# Side-chain variation in a minibinder against MreB

The target was a bacterial cell shape determining protein of the MreB/Mrl family, whose members are relatives of actin.

Target sequence: MFSWLYNMFSSDMGIDLGTANTLVYVKGEGIVLAEPSVVAIEKSTGNVIAVGNEAKRMLGKVPNSIAAIRPMRDGVIADFETVEKMIRYFINKVHNKKLW

Starting 94-residue minibinder: DEAFVEAAMEAVKRGASMKKGRLKRLRLSDGSVAFVYLTPDDDLLINIVPASALGLVDAIDEDRPYSDEEAAALFDERRARGLSRTVFVRVRDN

Predicted structure:
């Protein structure tokens, strides 16, 4: 039987995109990111303001100029563009922790 | 790096339209190629081969199914030769 754990652990990078949380695994480093699958976007520009833990704290508390959303629903990607922005933000965060 | 991010993004977009057990070849903006395998469990196994190594890897057949073992063995052989890197993407309800 071929399991997702084997694929995640044996790969150079593993990304678990869940409706609630996103995990990023890097071979040789372990789980380097585990944060909520939440994105805060400035409505007028489409710019990402916050992702993950910070964005989750904003749920229900955002000014009218900001949308805090969960781009994953029911095990599927409801908003591909927003998910792409979220993943890029998470990967950049992982990268910056290693390169400063 | 950026190749990993680009490959993961394109694979997630295209995974919604792929048949389970199929391998697809995706050209990336830097000349690298991502070989994407959709598992029966709707996970993505992505093997990224830089442009410099493309002449050293075997072609795939996009018109037939591969087993999980067959796809993994192909990618592992390439990785063992230093010709590629692998990304795994799981999309799930949690």
């Amino acid at each position: 039987m071929f399991s997702w754990l084997y694929n995640m652990f044996s790969s150079d990078m593993g990304i678990d995109l869940g409706t609630a949380n996103t995990l990023v695994y890097v071979k040789g480093e372990g789980i380097v990111l585990a944060e909520p699958s939440v994105v805060a976007i400035e409505k007028s520009t489409g710019n990402v303001i916050a992702v993950g833990n910070e964005a989750k704290r904003m749920l229900g508390k955002v000014p009218n100029s900001i949308a805090a959303i969960r781009p994953m629903r029911d095990g599927v990607i409801a908003d591909f563009e927003t998910v792409e922005k979220m993943i890029r933000y998470f990967i950049n965060k992982v990268h910056n922790k290693k390169l400063w | 790096d950026e190749a990993f991010v680009e490959a993961a993004m394109e694979a997630v977009k295209r995974g919604a339209s792929m048949k389970k057990g199929r391998l697809k070849r995706l050209r990336l903006s830097d000349g690298s190629v991502a070989f994407v395998y959709l598992t029966p469990d709707d996970d993505l196994l992505i093997n990224i081969v830089p442009a410099s190594a493309l002449g050293l890897v075997d072609a795939i057949d996009e018109d037939r199914p591969y087993s999980d073992e067959e796809a993994a063995a192909l990618f592992d052989e390439r990785r063992a030769r230093g010709l590629s890197r692998t990304v795994f993407v799981r999309v799930r309800d949690n």

The site comprised a target strand running from M13 to G18, nearby loops, and helical surfaces around W4 and from F80 to I91. The binder's fourth strand paired with the target strand through backbone hydrogen bonds, while its first helix lay against the F80 helix. All structures and binding outcomes here were computed, not measured.

Each mutant was made from, and compared with, the best design so far, called the reference.

## D to L at position 93

Carrying D to L at position 93, the binder was predicted to bind like the reference. In the binder's terminal loop, aspartate had hydrogen-bonded to target T19 but lain near the like charge of D74. Leucine only grazed target M72 and G75 to I77, and binder N94 lost its bonds to T19. Relief of repulsion may have offset the lost bonds. The mutation was not kept.

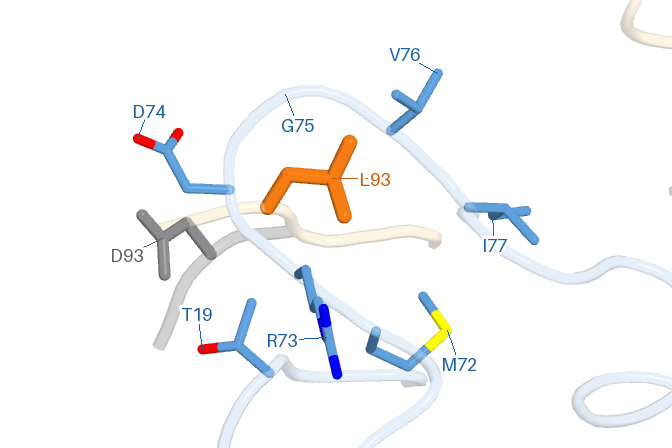
D to L at position 93, with the old side chain gray, the new one orange, and target residues, including T19 and D74, blue. Each close-up shows one of several predicted models, with close polar atoms joined by dashes; the discussion ignores those that don't recur across predictions.

## A to Y at position 16

Versus the reference, A to Y at position 16 bound equally well in the model. Alanine, in the first helix, had rested against target F80, whereas the much larger tyrosine found no lasting partner. Binder V91 gained contact with target V76 and I77, possibly in compensation. Alanine stayed.

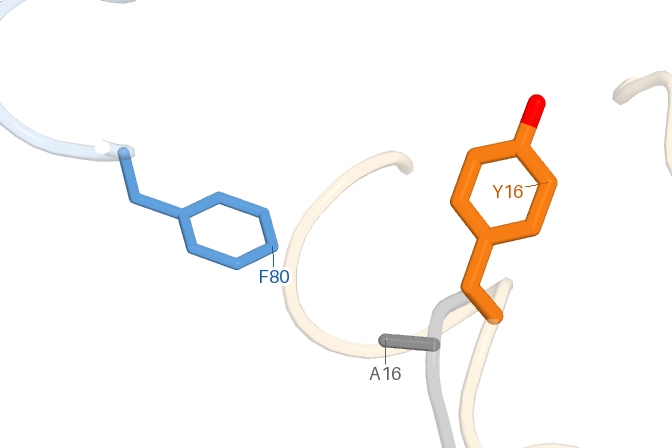
A to Y at position 16, beside target F80.

## D to H at position 93

With D to H at position 93, binding was expected to be comparable. Histidine gave up the contacts with target T19 and D74 and merely brushed G75, while binder R92 lost its salt bridge to target D16. These losses did not explain the even outcome. The reference was unchanged.

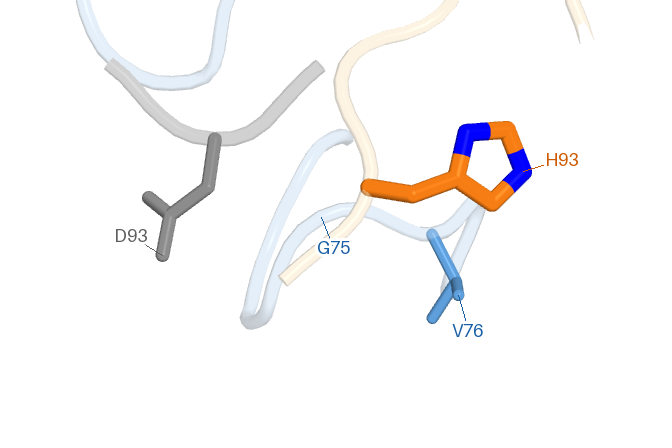
D to H at position 93 near target G75 and V76, with the old binder superimposed on the new pose.

## V to L at position 12

The mutant with V to L at position 12, set against the reference, was a stronger predicted binder. From the first helix, valine had scarcely reached target L17, I77 and F80. Leucine, one carbon longer, settled against L17, probably filling this hydrophobic space more fully. The mutant became the reference.

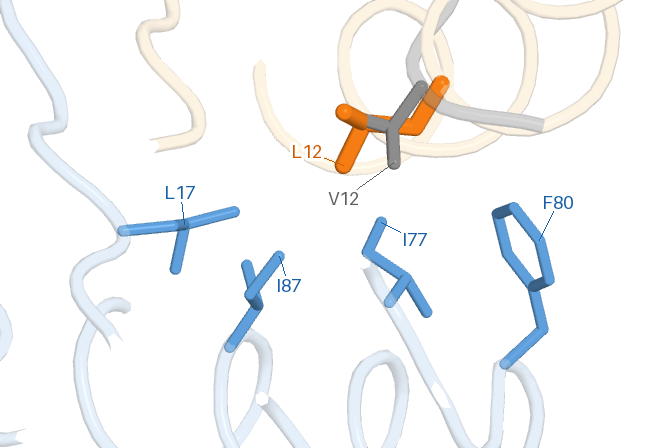
V to L at position 12, among target L17, I77, F80 and I87.

## T to R at position 86

Carrying T to R at position 86, the binder matched the reference in predicted binding. This fourth-strand position kept its backbone bonds to target D12 and M13, and arginine added hydrogen bonds to S10 and S11. Such bonds compete with water, which may be why they brought no net gain. Threonine was retained.

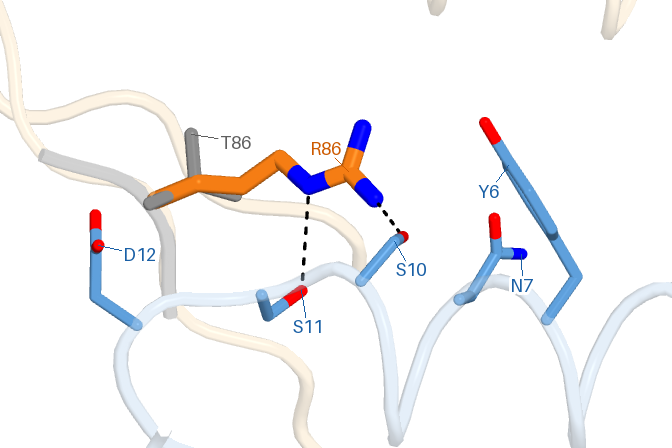
T to R at position 86, near target S10, S11 and D12.

## D to E at position 68

Versus the reference, D to E at position 68 was computed to bind worse. Aspartate, in the third helix, had made no persistent target contact. Glutamate reached a hydrogen bond with target N7, while distant binder N94 lost one to target N21. The contacts offered no clear cause, and the mutation was dropped.

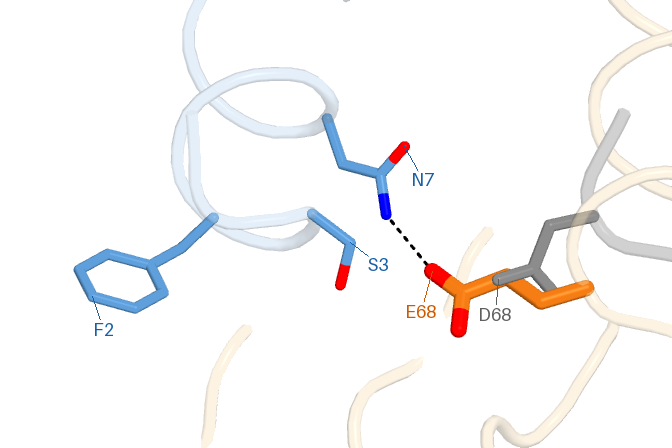
D to E at position 68, near target F2, S3 and N7.

## E to Y at position 2 and L to I at position 74

When E to Y at position 2 and L to I at position 74 were made together, predicted binding improved. Glutamate in the first helix had formed a salt bridge with target R88, but tyrosine had no regular partner in this model. Position 74, in the third helix, held no stable target contact before or after. The gain was unexplained and could be assigned to neither mutation alone. Both were carried forward.

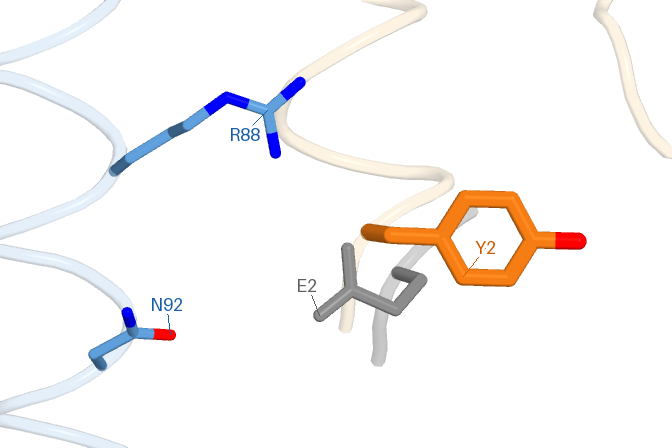
E to Y at position 2, near target R88 and N92.

## T to N at position 39 and R to Y at position 92

The mutant with T to N at position 39 and R to Y at position 92 was a far weaker predicted binder than the reference. Position 39, in the second strand, lost only a glancing contact with target N7. In the fourth strand, tyrosine preserved the backbone pairing and lay along target D16 to G18, but could not replace arginine's salt bridge to D16. That loss was a plausible cause, though not an isolated one. Neither mutation was kept.

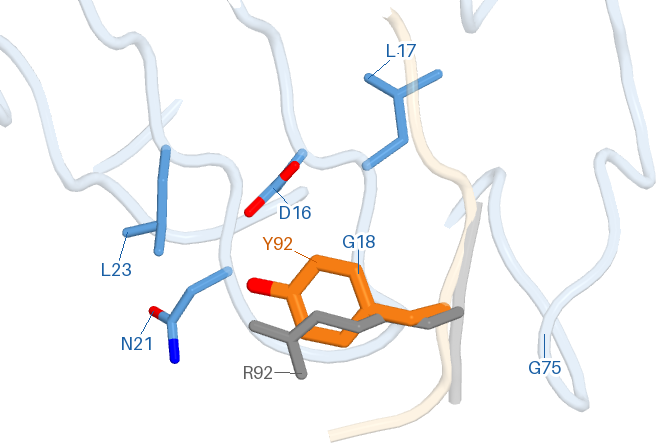
R to Y at position 92, beside target D16, L17 and G18.

## F to L at position 4

Carrying F to L at position 4, the binder was predicted to bind better than the reference. Phenylalanine in the first helix had touched target M13 and W100. Leucine kept M13 and exchanged W100 for I91, while binder V87 also met M13. The smaller, branched side chain may have let helix and strand seat more closely. This mutant became the reference.

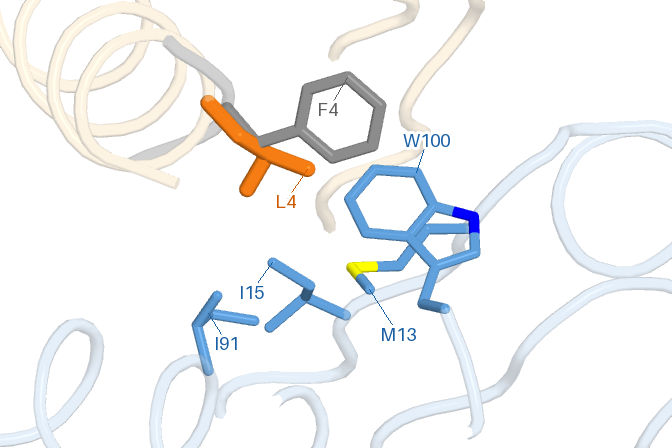
F to L at position 4, among target M13, I15, I91 and W100.

## Y to E at position 2 and M to R at position 9

Versus the reference, Y to E at position 2 with M to R at position 9 bound worse in the model. Binder Y2 had by now come to rest on target R88, and M9 on target F80, V83 and E84. The replacements formed salt bridges with R88 and E84, but position 9 lost F80 and V83. Ion pairs seemed a poor exchange for nonpolar packing here, although the two effects were not separated. Both mutations were discarded.

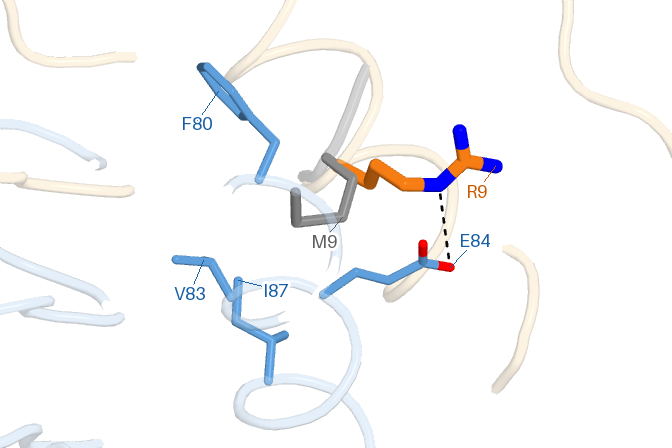
M to R at position 9, facing target F80, V83, E84 and I87.

## D to L at position 68 and D to H at position 93

With D to L at position 68 and D to H at position 93, binding was expected to be poorer. In this reference, binder D68 hydrogen-bonded to the backbone of target F2; leucine touched N7 instead. Histidine kept target G75 but lost T19 and D74. Because histidine alone had been neutral in an earlier background, suspicion fell on position 68. The reference stood.

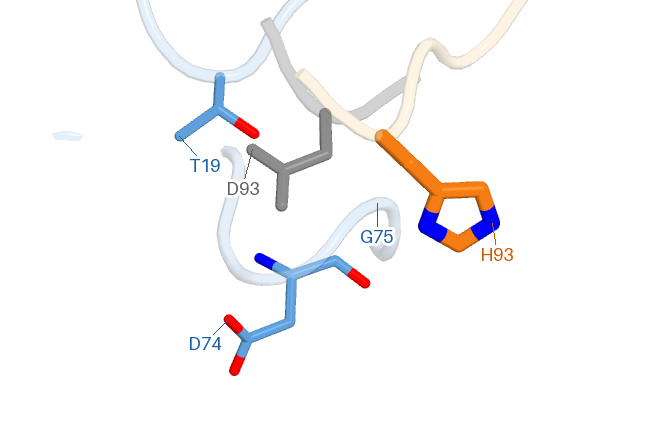
D to H at position 93, near target T19, D74 and G75.

## L to M at position 12 and R to I at position 85

The mutant with L to M at position 12 and R to I at position 85 was modelled as an equivalent binder. Leucine had contacted target I77 in this reference, and methionine reached both I77 and L17. Isoleucine, in the fourth strand, lay against target D12 as arginine had. Both apparently preserved existing roles, and neither was adopted.

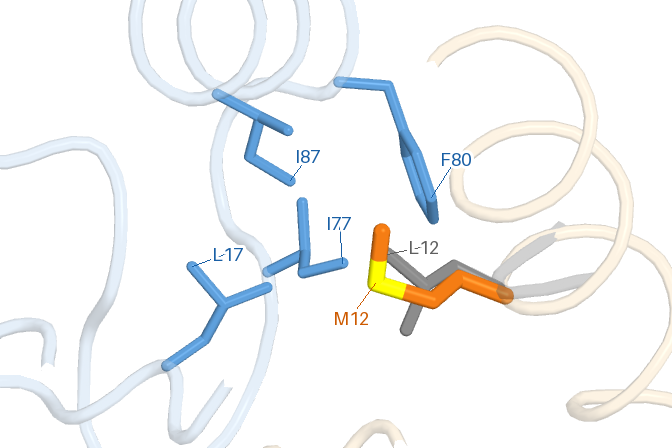
L to M at position 12, among target L17, I77, F80 and I87.

## R to Y at position 90 and R to I at position 92

Carrying R to Y at position 90 and R to I at position 92, the binder was predicted to bind far worse. Tyrosine maintained the fourth strand's contacts with target W4 and D16. Isoleucine lost the D16 salt bridge and the backbone bond to target T19, and the binder's terminal loop shed contacts. Removing two positive charges beside an aspartate probably contributed. Both arginines stayed.

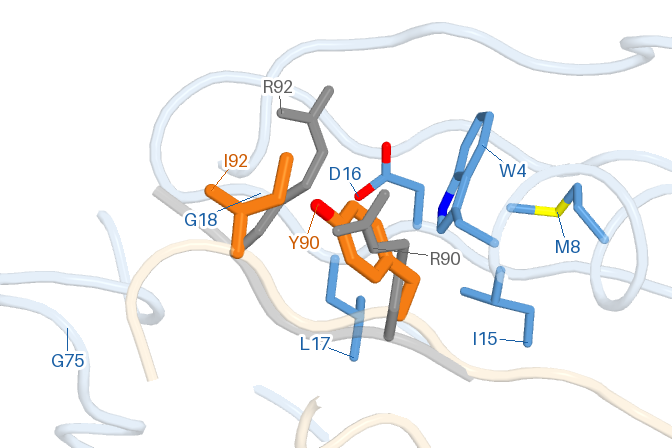
R to Y at position 90 and R to I at position 92, near target W4, D16 and G18.

## D to L at position 1

Versus the reference, D to L at position 1 was computed to bind far worse. The N-terminal aspartate had only skimmed target I91 and N92. Leucine packed against I91, while binder L4 lost that contact. Competition between the leucines was possible, but hardly explained so large a decline. The mutation was rejected.

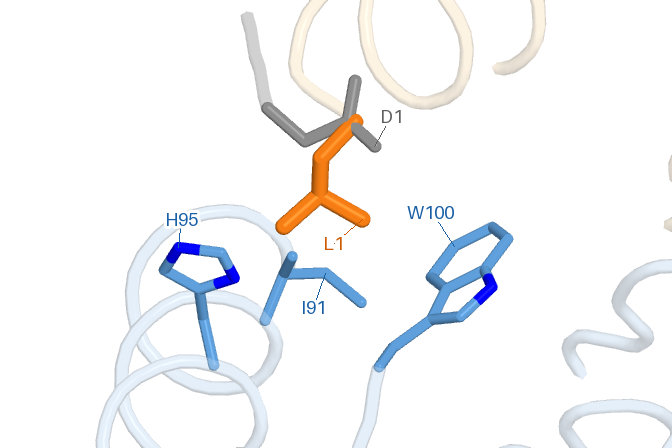
D to L at position 1, near target I91, H95 and W100.

## V to F at position 91 and D to P at position 93

When V to F at position 91 and D to P at position 93 were combined, predicted binding was poorer. Valine in the fourth strand had fitted against target L17, M72 and V76. Phenylalanine contacted L17 and I77, and binder L12 shifted from target I77 to F80, suggesting crowding. Proline also gave up the hydrogen bond to target T19, so either mutation could have contributed. Neither was retained.

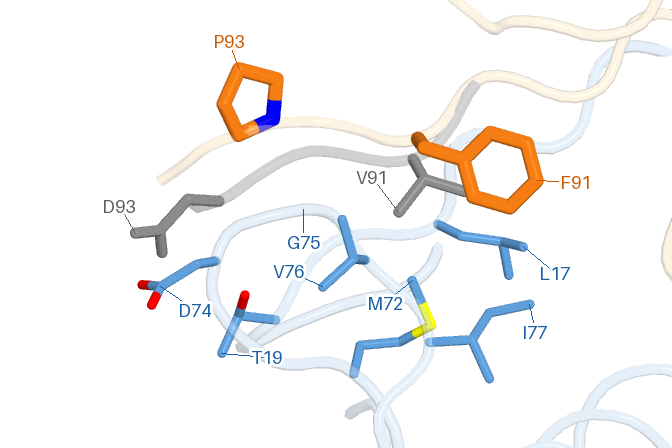
V to F at position 91 and D to P at position 93, near target L17, T19, M72 and I77.

## R to W at position 90

The mutant with R to W at position 90, set against the reference, was a weaker predicted binder. Tryptophan kept arginine's contacts with target W4 and D16, added M8, G14 and I15, and hydrogen-bonded to D16. Positive charge near that aspartate may have been worth more than the broader packing. Arginine remained.

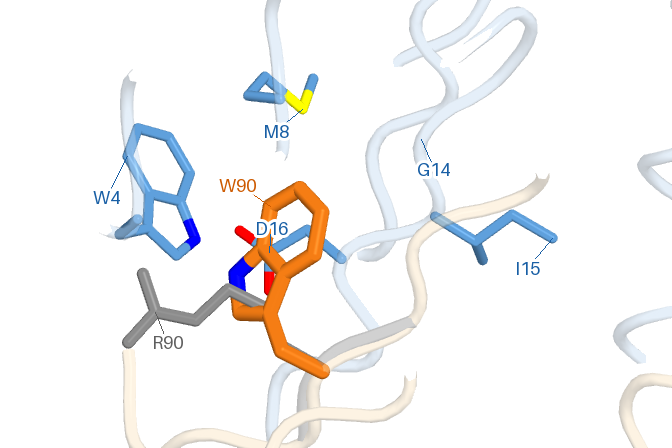
R to W at position 90, beside target W4, M8 and D16.

## The best design and what the target favored

The best design combined E to Y at position 2, F to L at position 4, V to L at position 12 and L to I at position 74. It was predicted to bind far better than the start, with a confidently modelled interface.

Final sequence: DYALVEAAMEALKRGASMKKGRLKRLRLSDGSVAFVYLTPDDDLLINIVPASALGLVDAIDEDRPYSDEEAAAIFDERRARGLSRTVFVRVRDN

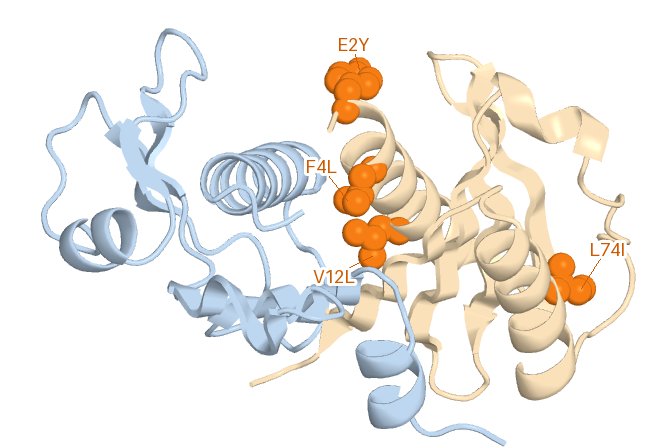
The final complex, with the target pale blue, the binder pale orange, and side chains differing from the start as orange spheres.

The predictions favored a binder whose residues 86 to 92 paired with the backbone of target D12 to T19. Along that strand, nonpolar V87, F88, V89 and compact V91 supplied packing, while R90 and R92 placed positive charge beside target D16. On the binder's first helix, medium-sized hydrophobic side chains at positions 4, 5, 9 and 12 suited target M13, I77 and the F80 helix. In the third helix, R79 paired with target D12, and aspartate was preferred at position 68.

Binder positions 16, 86 and 93 tolerated the single replacements tried. The predictions argued against replacing R90 or R92 with neutral residues and against leucine at position 1. Less certainly, since these came in paired mutations, they disfavored charge at position 9 and bulk at position 91. Additional contacts alone were no assurance of better predicted binding.